Interviewer: The target is gamma-glutamylcyclotransferase from Bacillota, and these are the two sequences we start from.
Target: MRYYFAYGSNMNLEQMARRCPDAEAVGRCVLKDYRLAFRGNRTGWGVASILPEPGKEVQGLLWKITPKCEKSLDFYEGYPNLYGKKEVTVRTKTGEQANVAVYQLH
Starting binder: VKKIKKYTIKEAKEALEAFENGEGEISEIKNLADFLKSIVKEKSFEGLKIDFEEEDEEEKPTLLVAAQYLYNLAQLREIFDQ
Every complex here is a computer model, and every effect on binding is predicted by scoring that modelled interface, not measured. The first mutant carries Glu20Met + Leu76Glu + Ile79Trp. What is the net effect on binding when the starting design is altered this way?

Designer: A large net loss in predicted binding, so the starting design remains the incumbent, the best so far. In it, Glu20 on the binder's helix 1 lies against the target's Leu36. On helix 3, Leu76 nestles among the target's Met11, Arg28 and Leu61, and Ile79 touches its Leu13. The mutant has no dependable modelled placement, so its new contacts can't be read. Putting a charge where Leu76 met oily side chains may be part of the trouble, but the three substitutions can't be separated.

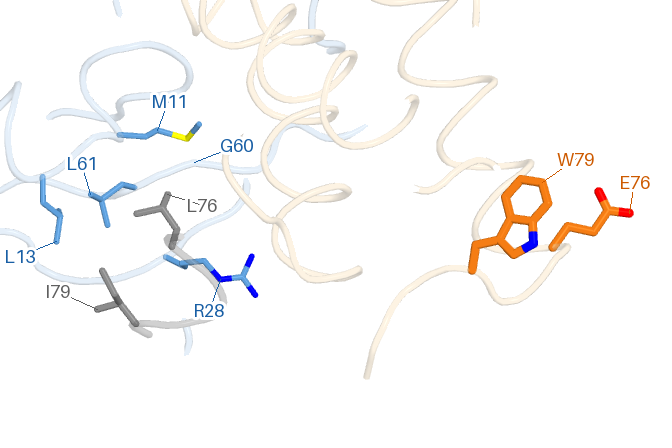
Leu76Glu and Ile79Trp laid onto the earlier design's pose, with old side chains gray, new ones orange and the target's Met11, Leu13, Arg28, Gly60 and Leu61 blue. Each close-up shows one of several predicted models, with close polar atoms joined by dashes; the description keeps to bonds found in a majority of the models.

Interviewer: Next is Ile9Pro, in helix 1. Would this binder hold onto the target more firmly?

Designer: Yes, more firmly, by prediction, and it becomes the incumbent. Yet residue 9 has no steady contact with the target before or after. The changes are elsewhere: the binder's Phe52 now meets the target's Phe38, Tyr69 hydrogen-bonds to the backbone of Gln59, and Leu76 reaches Leu13, while Glu20 leaves Leu36. Those gains accompany the better prediction, but the contacts don't show how a proline at position 9 would bring them about.

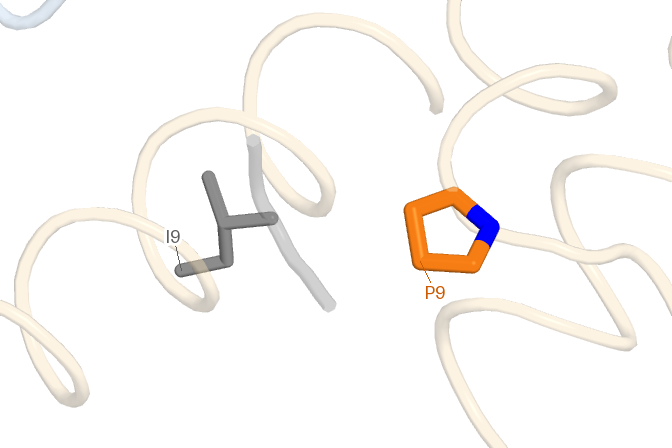
Ile9Pro, with the old binder laid onto the new pose; no target residue is close enough to be drawn.

Interviewer: Tyr69Glu, in the middle of helix 3. Is that a favourable change for binding the target?

Designer: No, it is predicted to be unfavourable, and the incumbent stays. Tyr69 rests against the target's Tyr7, Met11, Leu36 and Phe38 and hydrogen-bonds to the backbone of Gln59. Glu69 keeps Phe38, adds Gly8 and loses the rest. The whole pose shifts too, and Glu53 gives up its salt bridge with the target's Arg35. A likely reason is that a charged side chain is a poor replacement for an aromatic one in a mostly oily pocket.

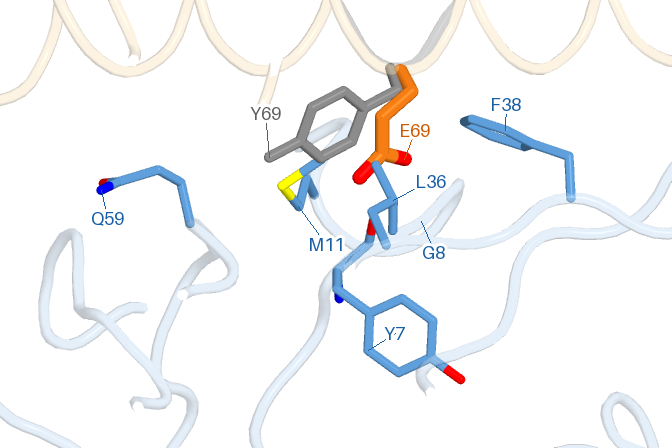
Tyr69Glu beside the target's Tyr7, Gly8, Met11, Leu36, Phe38 and Gln59.

Interviewer: Glu58Gln, in the loop before helix 3. What is the net effect on binding?

Designer: No net effect is predicted, so the incumbent is kept. Glu58 only grazes the target's Gly40 and Asn41, while Gln58 settles more fully against both. The substitution removes a charge and keeps a similar size, and the closer contact seems to be worth little by itself.

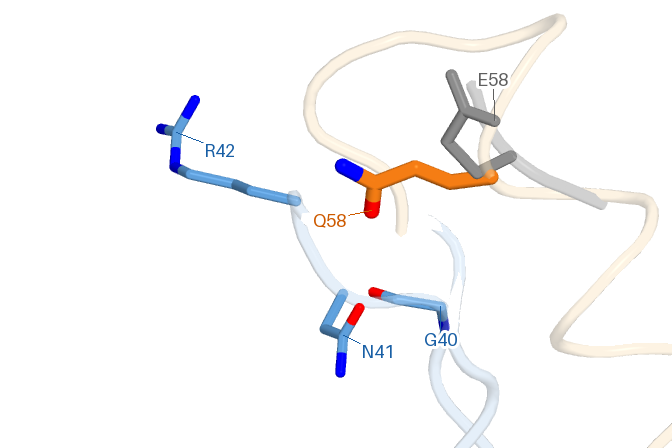
Glu58Gln beside the target's Gly40, Asn41 and Arg42.

Interviewer: Thr62Pro, near the start of helix 3. Would the binder hold on more firmly with it?

Designer: No, about as firmly as before, according to the prediction, and the incumbent is unchanged. Thr62 touches the target's Phe38 and Arg39 and hydrogen-bonds to the backbone of Gly40. Pro62 still touches all three residues but can't make that side-chain bond. Elsewhere, Glu20's backbone gains a hydrogen bond to Gln59, while Glu53 loses its salt bridge with Arg35. The gains and losses may roughly cancel.

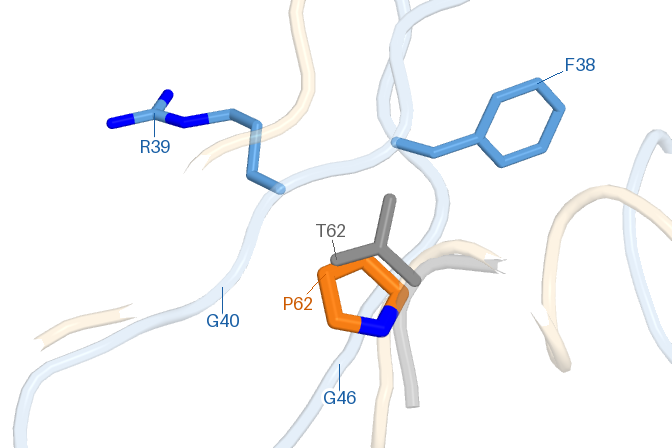
Thr62Pro beside the target's Phe38, Arg39, Gly40 and Gly46.

Interviewer: Now three together: Glu20Gln + Glu58Asn + Leu76Asn. Is this a favourable set for binding the target?

Designer: Yes, it is predicted to be favourable, and this mutant becomes the incumbent. Glu20 had no steady contact; Gln20 hydrogen-bonds with the target's Gln59 through both its side chain and its backbone. Asn58 has no steady contact, where Glu58 had only a faint one. Asn76 gives up Leu13 but keeps Met11, Arg28 and Leu61, and adds a hydrogen bond to the backbone of Met11. Nearby, Asn72 and Gln75 also bond to the target's backbone, at Gly8 and Leu13. Uncharged polar groups suit exposed backbone, which may explain the gain, though no single substitution can take the credit.

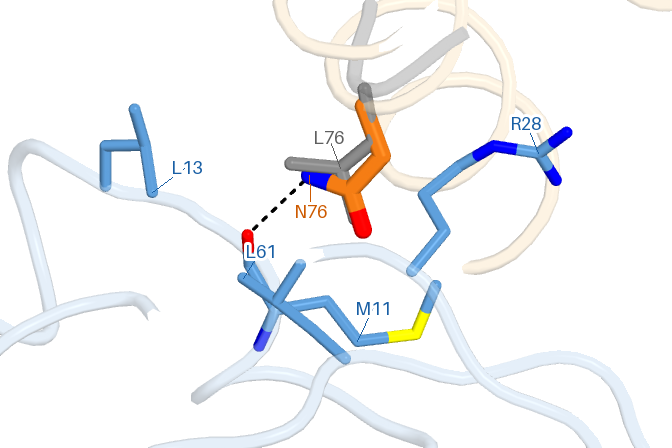
Leu76Asn beside the target's Met11, Leu13, Arg28 and Leu61.

Interviewer: Phe80Asn, close to the end of helix 3. What does it do to binding overall?

Designer: It brings a large net loss in predicted binding, so the incumbent stands. Phe80 fills a patch formed by the target's Leu13, Ala25, Gly27, Arg28 and Leu61. Asn80 keeps only Arg28, and Tyr69 also loses its bond to the backbone of Gln59. Asparagine is probably too small and too polar to fill the space the aromatic ring occupied.

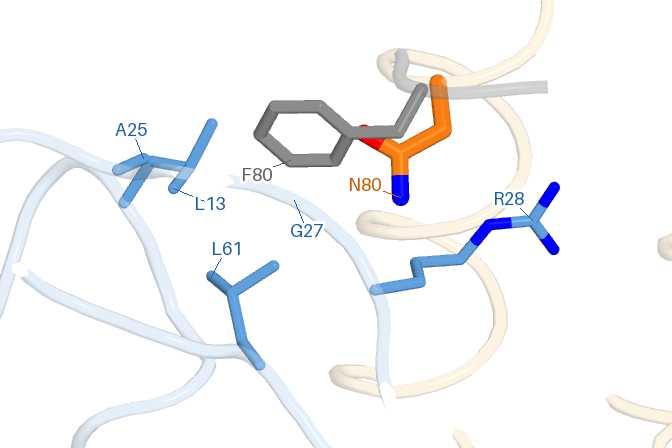
Phe80Asn beside the target's Leu13, Ala25, Gly27, Arg28 and Leu61.

Interviewer: Phe19Arg, on helix 1. Would the binder grip the target more firmly?

Designer: No, less firmly, by prediction, and the incumbent stays. Phe19 only grazes the target's Gln59, and Arg19 has no steady contact at all. The pose shifts, and helix 3 loses hydrogen bonds: Asn72 to the target's Asn12, and Gln75 to Glu14 and the backbone of Leu13. So little direct contact at position 19 doesn't explain the loss. Perhaps Phe19 matters more inside the binder than at the interface.

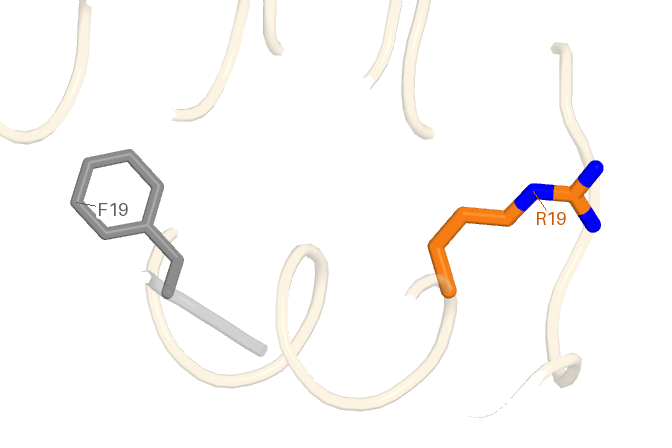
Phe19Arg, with the old binder laid onto the new pose; no target residue is close enough to be drawn.

Interviewer: Glu17Asn, also on helix 1. Is it a favourable change?

Designer: Neutral, neither favourable nor harmful in the prediction, so it isn't carried forward. Glu17 forms a salt bridge with the target's Lys56. Asn17 has no charge to offer and only brushes that lysine. This salt bridge seems to add little to the predicted binding.

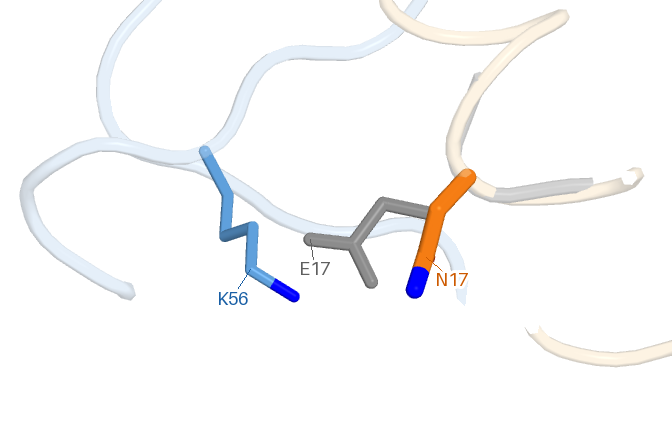
Glu17Asn beside the target's Lys56.

Interviewer: Back to position 62, this time with Thr62Ala. What is the net effect?

Designer: A net gain in predicted binding, and the mutant becomes the incumbent. Both Thr62 and Ala62 touch the target's Phe38 and Arg39, so the direct contacts hardly differ. Beside them, the binder's Pro61 now reaches Gly40. One plausible reading is that a small, nonpolar side chain suits this spot, where the threonine's hydroxyl is no longer bonding to the target.

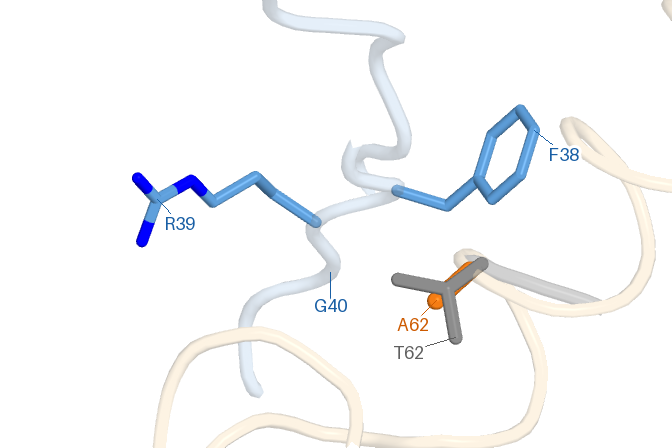
Thr62Ala beside the target's Phe38, Arg39 and Gly40.

Interviewer: Three more on the other stretch of the binder: Ala66Glu + Tyr69Phe, both on helix 3, and Asp81Asn just after it. Would that mutant hold the target more firmly?

Designer: No, far less firmly, by prediction, and the incumbent stays. In it, Ala66 touches the target's Phe38, Tyr69 has its oily pocket and its bond to the backbone of Gln59, and Asp81 forms a salt bridge with Arg28. The mutant has no trustworthy modelled pose, so what replaces these contacts is unknown. Chemically, Phe69 can't make the tyrosine's hydrogen bond and Asn81 can't make a salt bridge, but the loss can't be divided among the three.

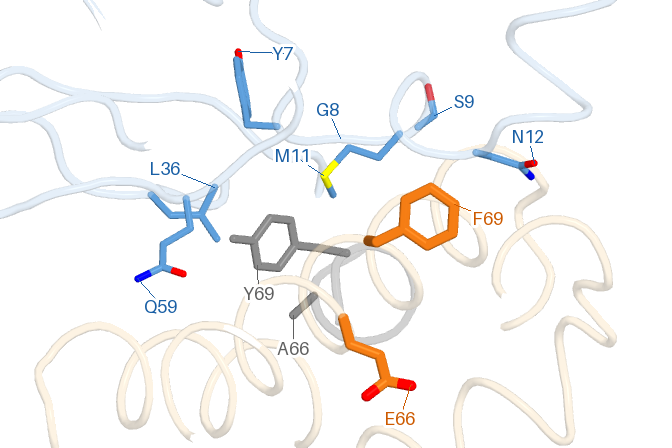
Ala66Glu and Tyr69Phe beside the target's Tyr7, Gly8, Ser9, Met11, Asn12, Leu36 and Gln59.

Interviewer: Glu53Asp + Val65Ala + Gln75Leu, one in the loop and two on helix 3. Is this combination favourable?

Designer: No, it is strongly unfavourable in the prediction, and the incumbent is kept. Glu53 bridges the target's Arg35 and Arg39 and touches Leu51; Asp53 keeps only the salt bridge with Arg39. Val65 covers Phe38, Gly46, Val47 and Ala48, while Ala65 holds only Gly46. Gln75 hydrogen-bonds to Glu14 and to the backbone of Leu13, but Leu75 merely grazes Asn12. Shorter or nonpolar replacements plausibly leave all three contacts weaker, though their shares can't be told apart.

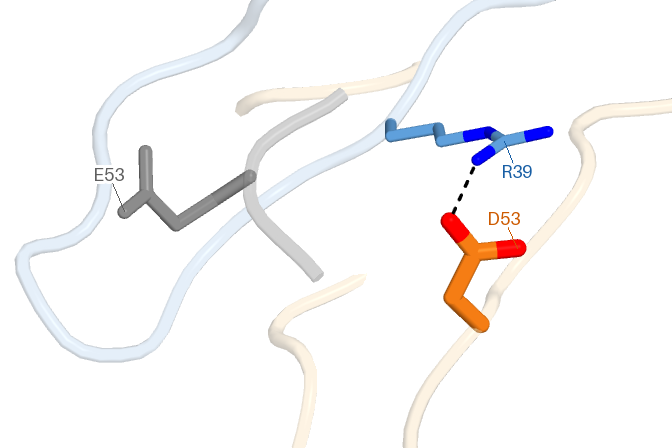
Glu53Asp beside the target's Arg39, with the old binder laid onto the new pose.

Interviewer: Ala66Val by itself, on helix 3. What is the net effect on binding?

Designer: A net loss in predicted binding, so the incumbent stands. Both alanine and valine touch the target's Phe38, and no other contact changes. The contacts don't explain the result. The extra bulk of valine may fit poorly there, but that is only a guess.

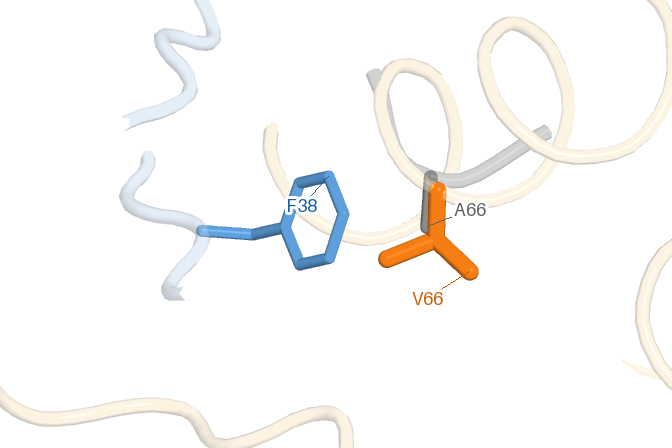
Ala66Val beside the target's Phe38.

Interviewer: Gln20Val + Asn76His + Asp81Tyr. Would this binder hold on more firmly?

Designer: No, far less firmly, the prediction says, and the incumbent remains. Val20 still touches the target's Leu36 but loses both hydrogen bonds with Gln59. His76 keeps its neighbours, yet exchanges the bond to Met11's backbone for one to Gly60's. Tyr81 lies against Arg28 and bonds to Gln59, but the salt bridge with Arg28 is gone. Tyr69 also loses its bond to Gln59's backbone. Lost polar pairing is a reasonable suspect, with no way to say which substitution costs most.

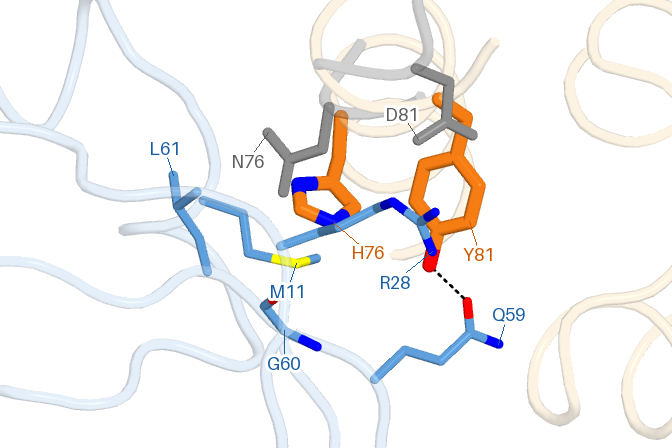
Asn76His and Asp81Tyr beside the target's Met11, Arg28, Gln59, Gly60 and Leu61.

Interviewer: Asn21Phe, on helix 1. Is it a favourable change?

Designer: Neutral, by prediction, so the incumbent doesn't change. Asn21 barely reaches the target's Glu57 and Gln59, whereas Phe21 lies against Lys56 and Glu57. That is more contact, but with charged residues, which probably give an oily ring little to gain.

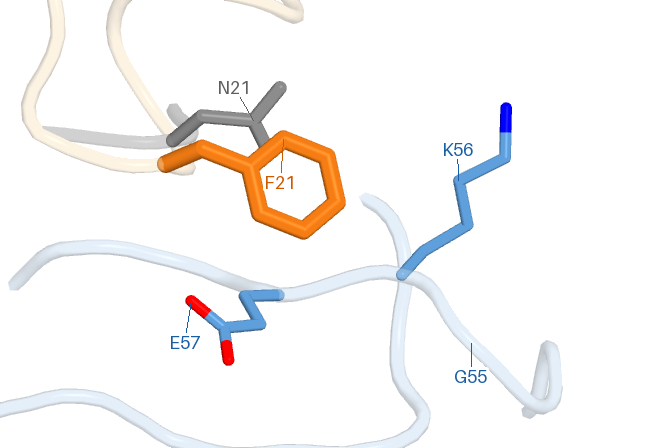
Asn21Phe beside the target's Gly55, Lys56 and Glu57.

Interviewer: Position 19 again, with Phe19Met. What happens to binding overall?

Designer: A net loss is predicted, and the incumbent stays. Met19 loses the faint touch on the target's Gln59. Farther away, Glu17 drops its salt bridge with Lys56, Gln20's backbone lets go of Gln59, and Glu53 loses Arg39. Again, the direct contacts are too slight to explain it. Since methionine is oily too, greasiness alone doesn't seem to replace the aromatic ring.

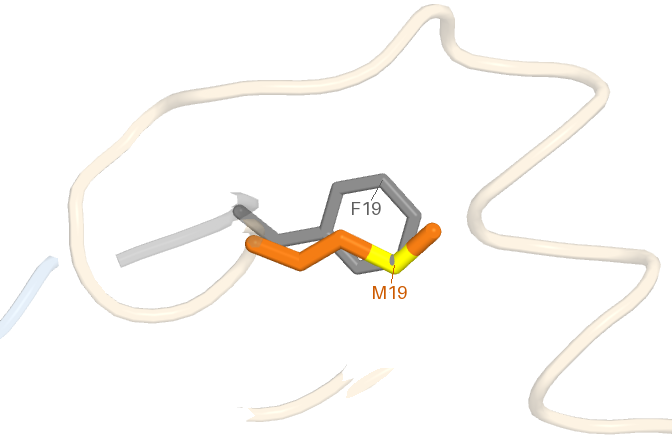
Phe19Met, with no target residue close enough to be drawn.

Interviewer: Tyr69Glu returns, now in the newer incumbent. Would it hold the target more firmly in this setting?

Designer: No, less firmly, by prediction, so the incumbent stays. Glu69 keeps the target's Leu36 and Phe38 but loses Tyr7, Met11 and the bond to Gln59's backbone. Glu53 also loses its salt bridge with Arg39. As before, a charge seems ill suited to this pocket.

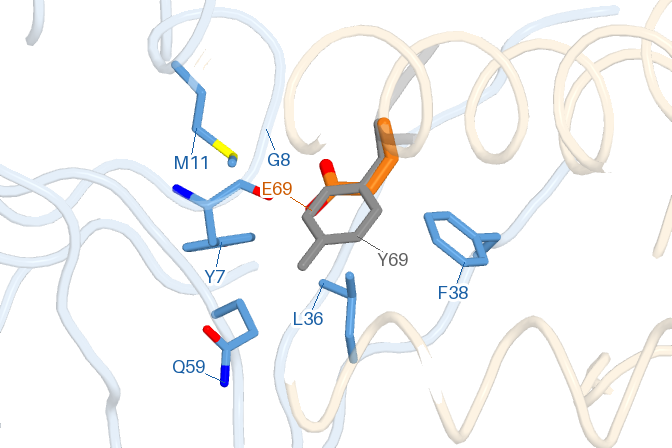
Tyr69Glu in the newer incumbent, beside the target's Tyr7, Gly8, Met11, Leu36, Phe38 and Gln59.

Interviewer: And Ala62Met, on helix 3. Is that favourable?

Designer: No, it is strongly unfavourable in the prediction, and the incumbent is kept. Ala62 touches the target's Phe38 and Arg39, while Met62 keeps only Arg39. Salt bridges from Glu17 to Lys56 and from Glu53 to Arg35 disappear, as does the backbone bond from Gln20 to Gln59. Methionine is probably too large for this position.

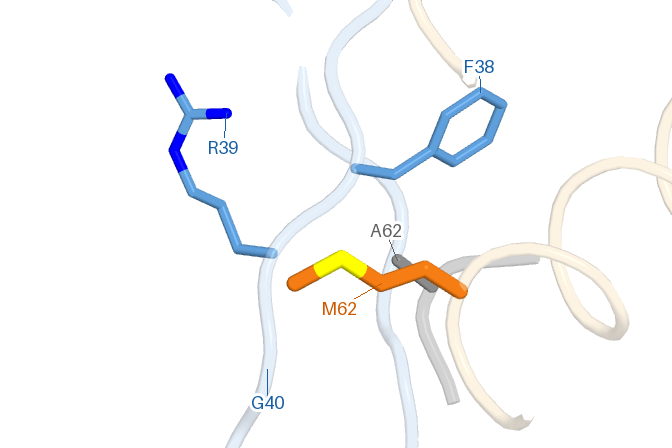
Ala62Met beside the target's Phe38, Arg39 and Gly40.

Interviewer: Which design finishes as the best?

Designer: The one carrying Ile9Pro + Glu20Gln + Glu58Asn + Thr62Ala + Leu76Asn. It is predicted to bind far better than the starting design, and its modelled interface is a confident one.
Final binder: VKKIKKYTPKEAKEALEAFQNGEGEISEIKNLADFLKSIVKEKSFEGLKIDFEEEDENEKPALLVAAQYLYNLAQNREIFDQ

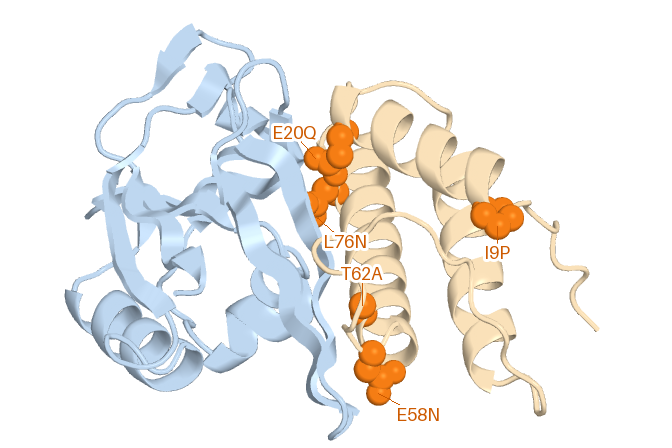
The whole final complex, with the target pale blue, the binder pale orange and the side chains that differ from the start shown as orange spheres.

Interviewer: So what does this target want from a binder?

Designer: The predictions favor a helix 3 that is oily where it meets oily residues and polar where it meets backbone. Position 80 wants a large aromatic side chain against the target's Leu13, Ala25, Gly27, Arg28 and Leu61; asparagine there is costly. Position 69 wants tyrosine, and glutamate fails twice. Whether phenylalanine would do is open, because it was tried only alongside other substitutions.

Near the target's Phe38, small is better. Position 62 favors alanine, tolerates proline and suffers badly with methionine, and position 66 favors alanine over valine. Valine at 65 makes good contacts, though its own worth was never isolated.

For polar contacts, Gln20, Asn76 and Gln75 pair well with the target's backbone in the models, but their evidence comes only from combined substitutions. The same doubt applies to the acids facing arginines: Glu53 with Arg35 and Arg39, and Asp81 with Arg28. They look worth keeping, whereas Glu17's salt bridge with Lys56 appears dispensable.

Two positions warn against judging by contact alone. Phe19 hardly touches the target, yet both replacements are predicted to hurt; Pro9 doesn't touch it at all, yet is predicted to help. What to avoid, then, is charge in the Tyr69 pocket, bulk at 62 and probably 66, and loss of the aromatic rings at 80 and 19.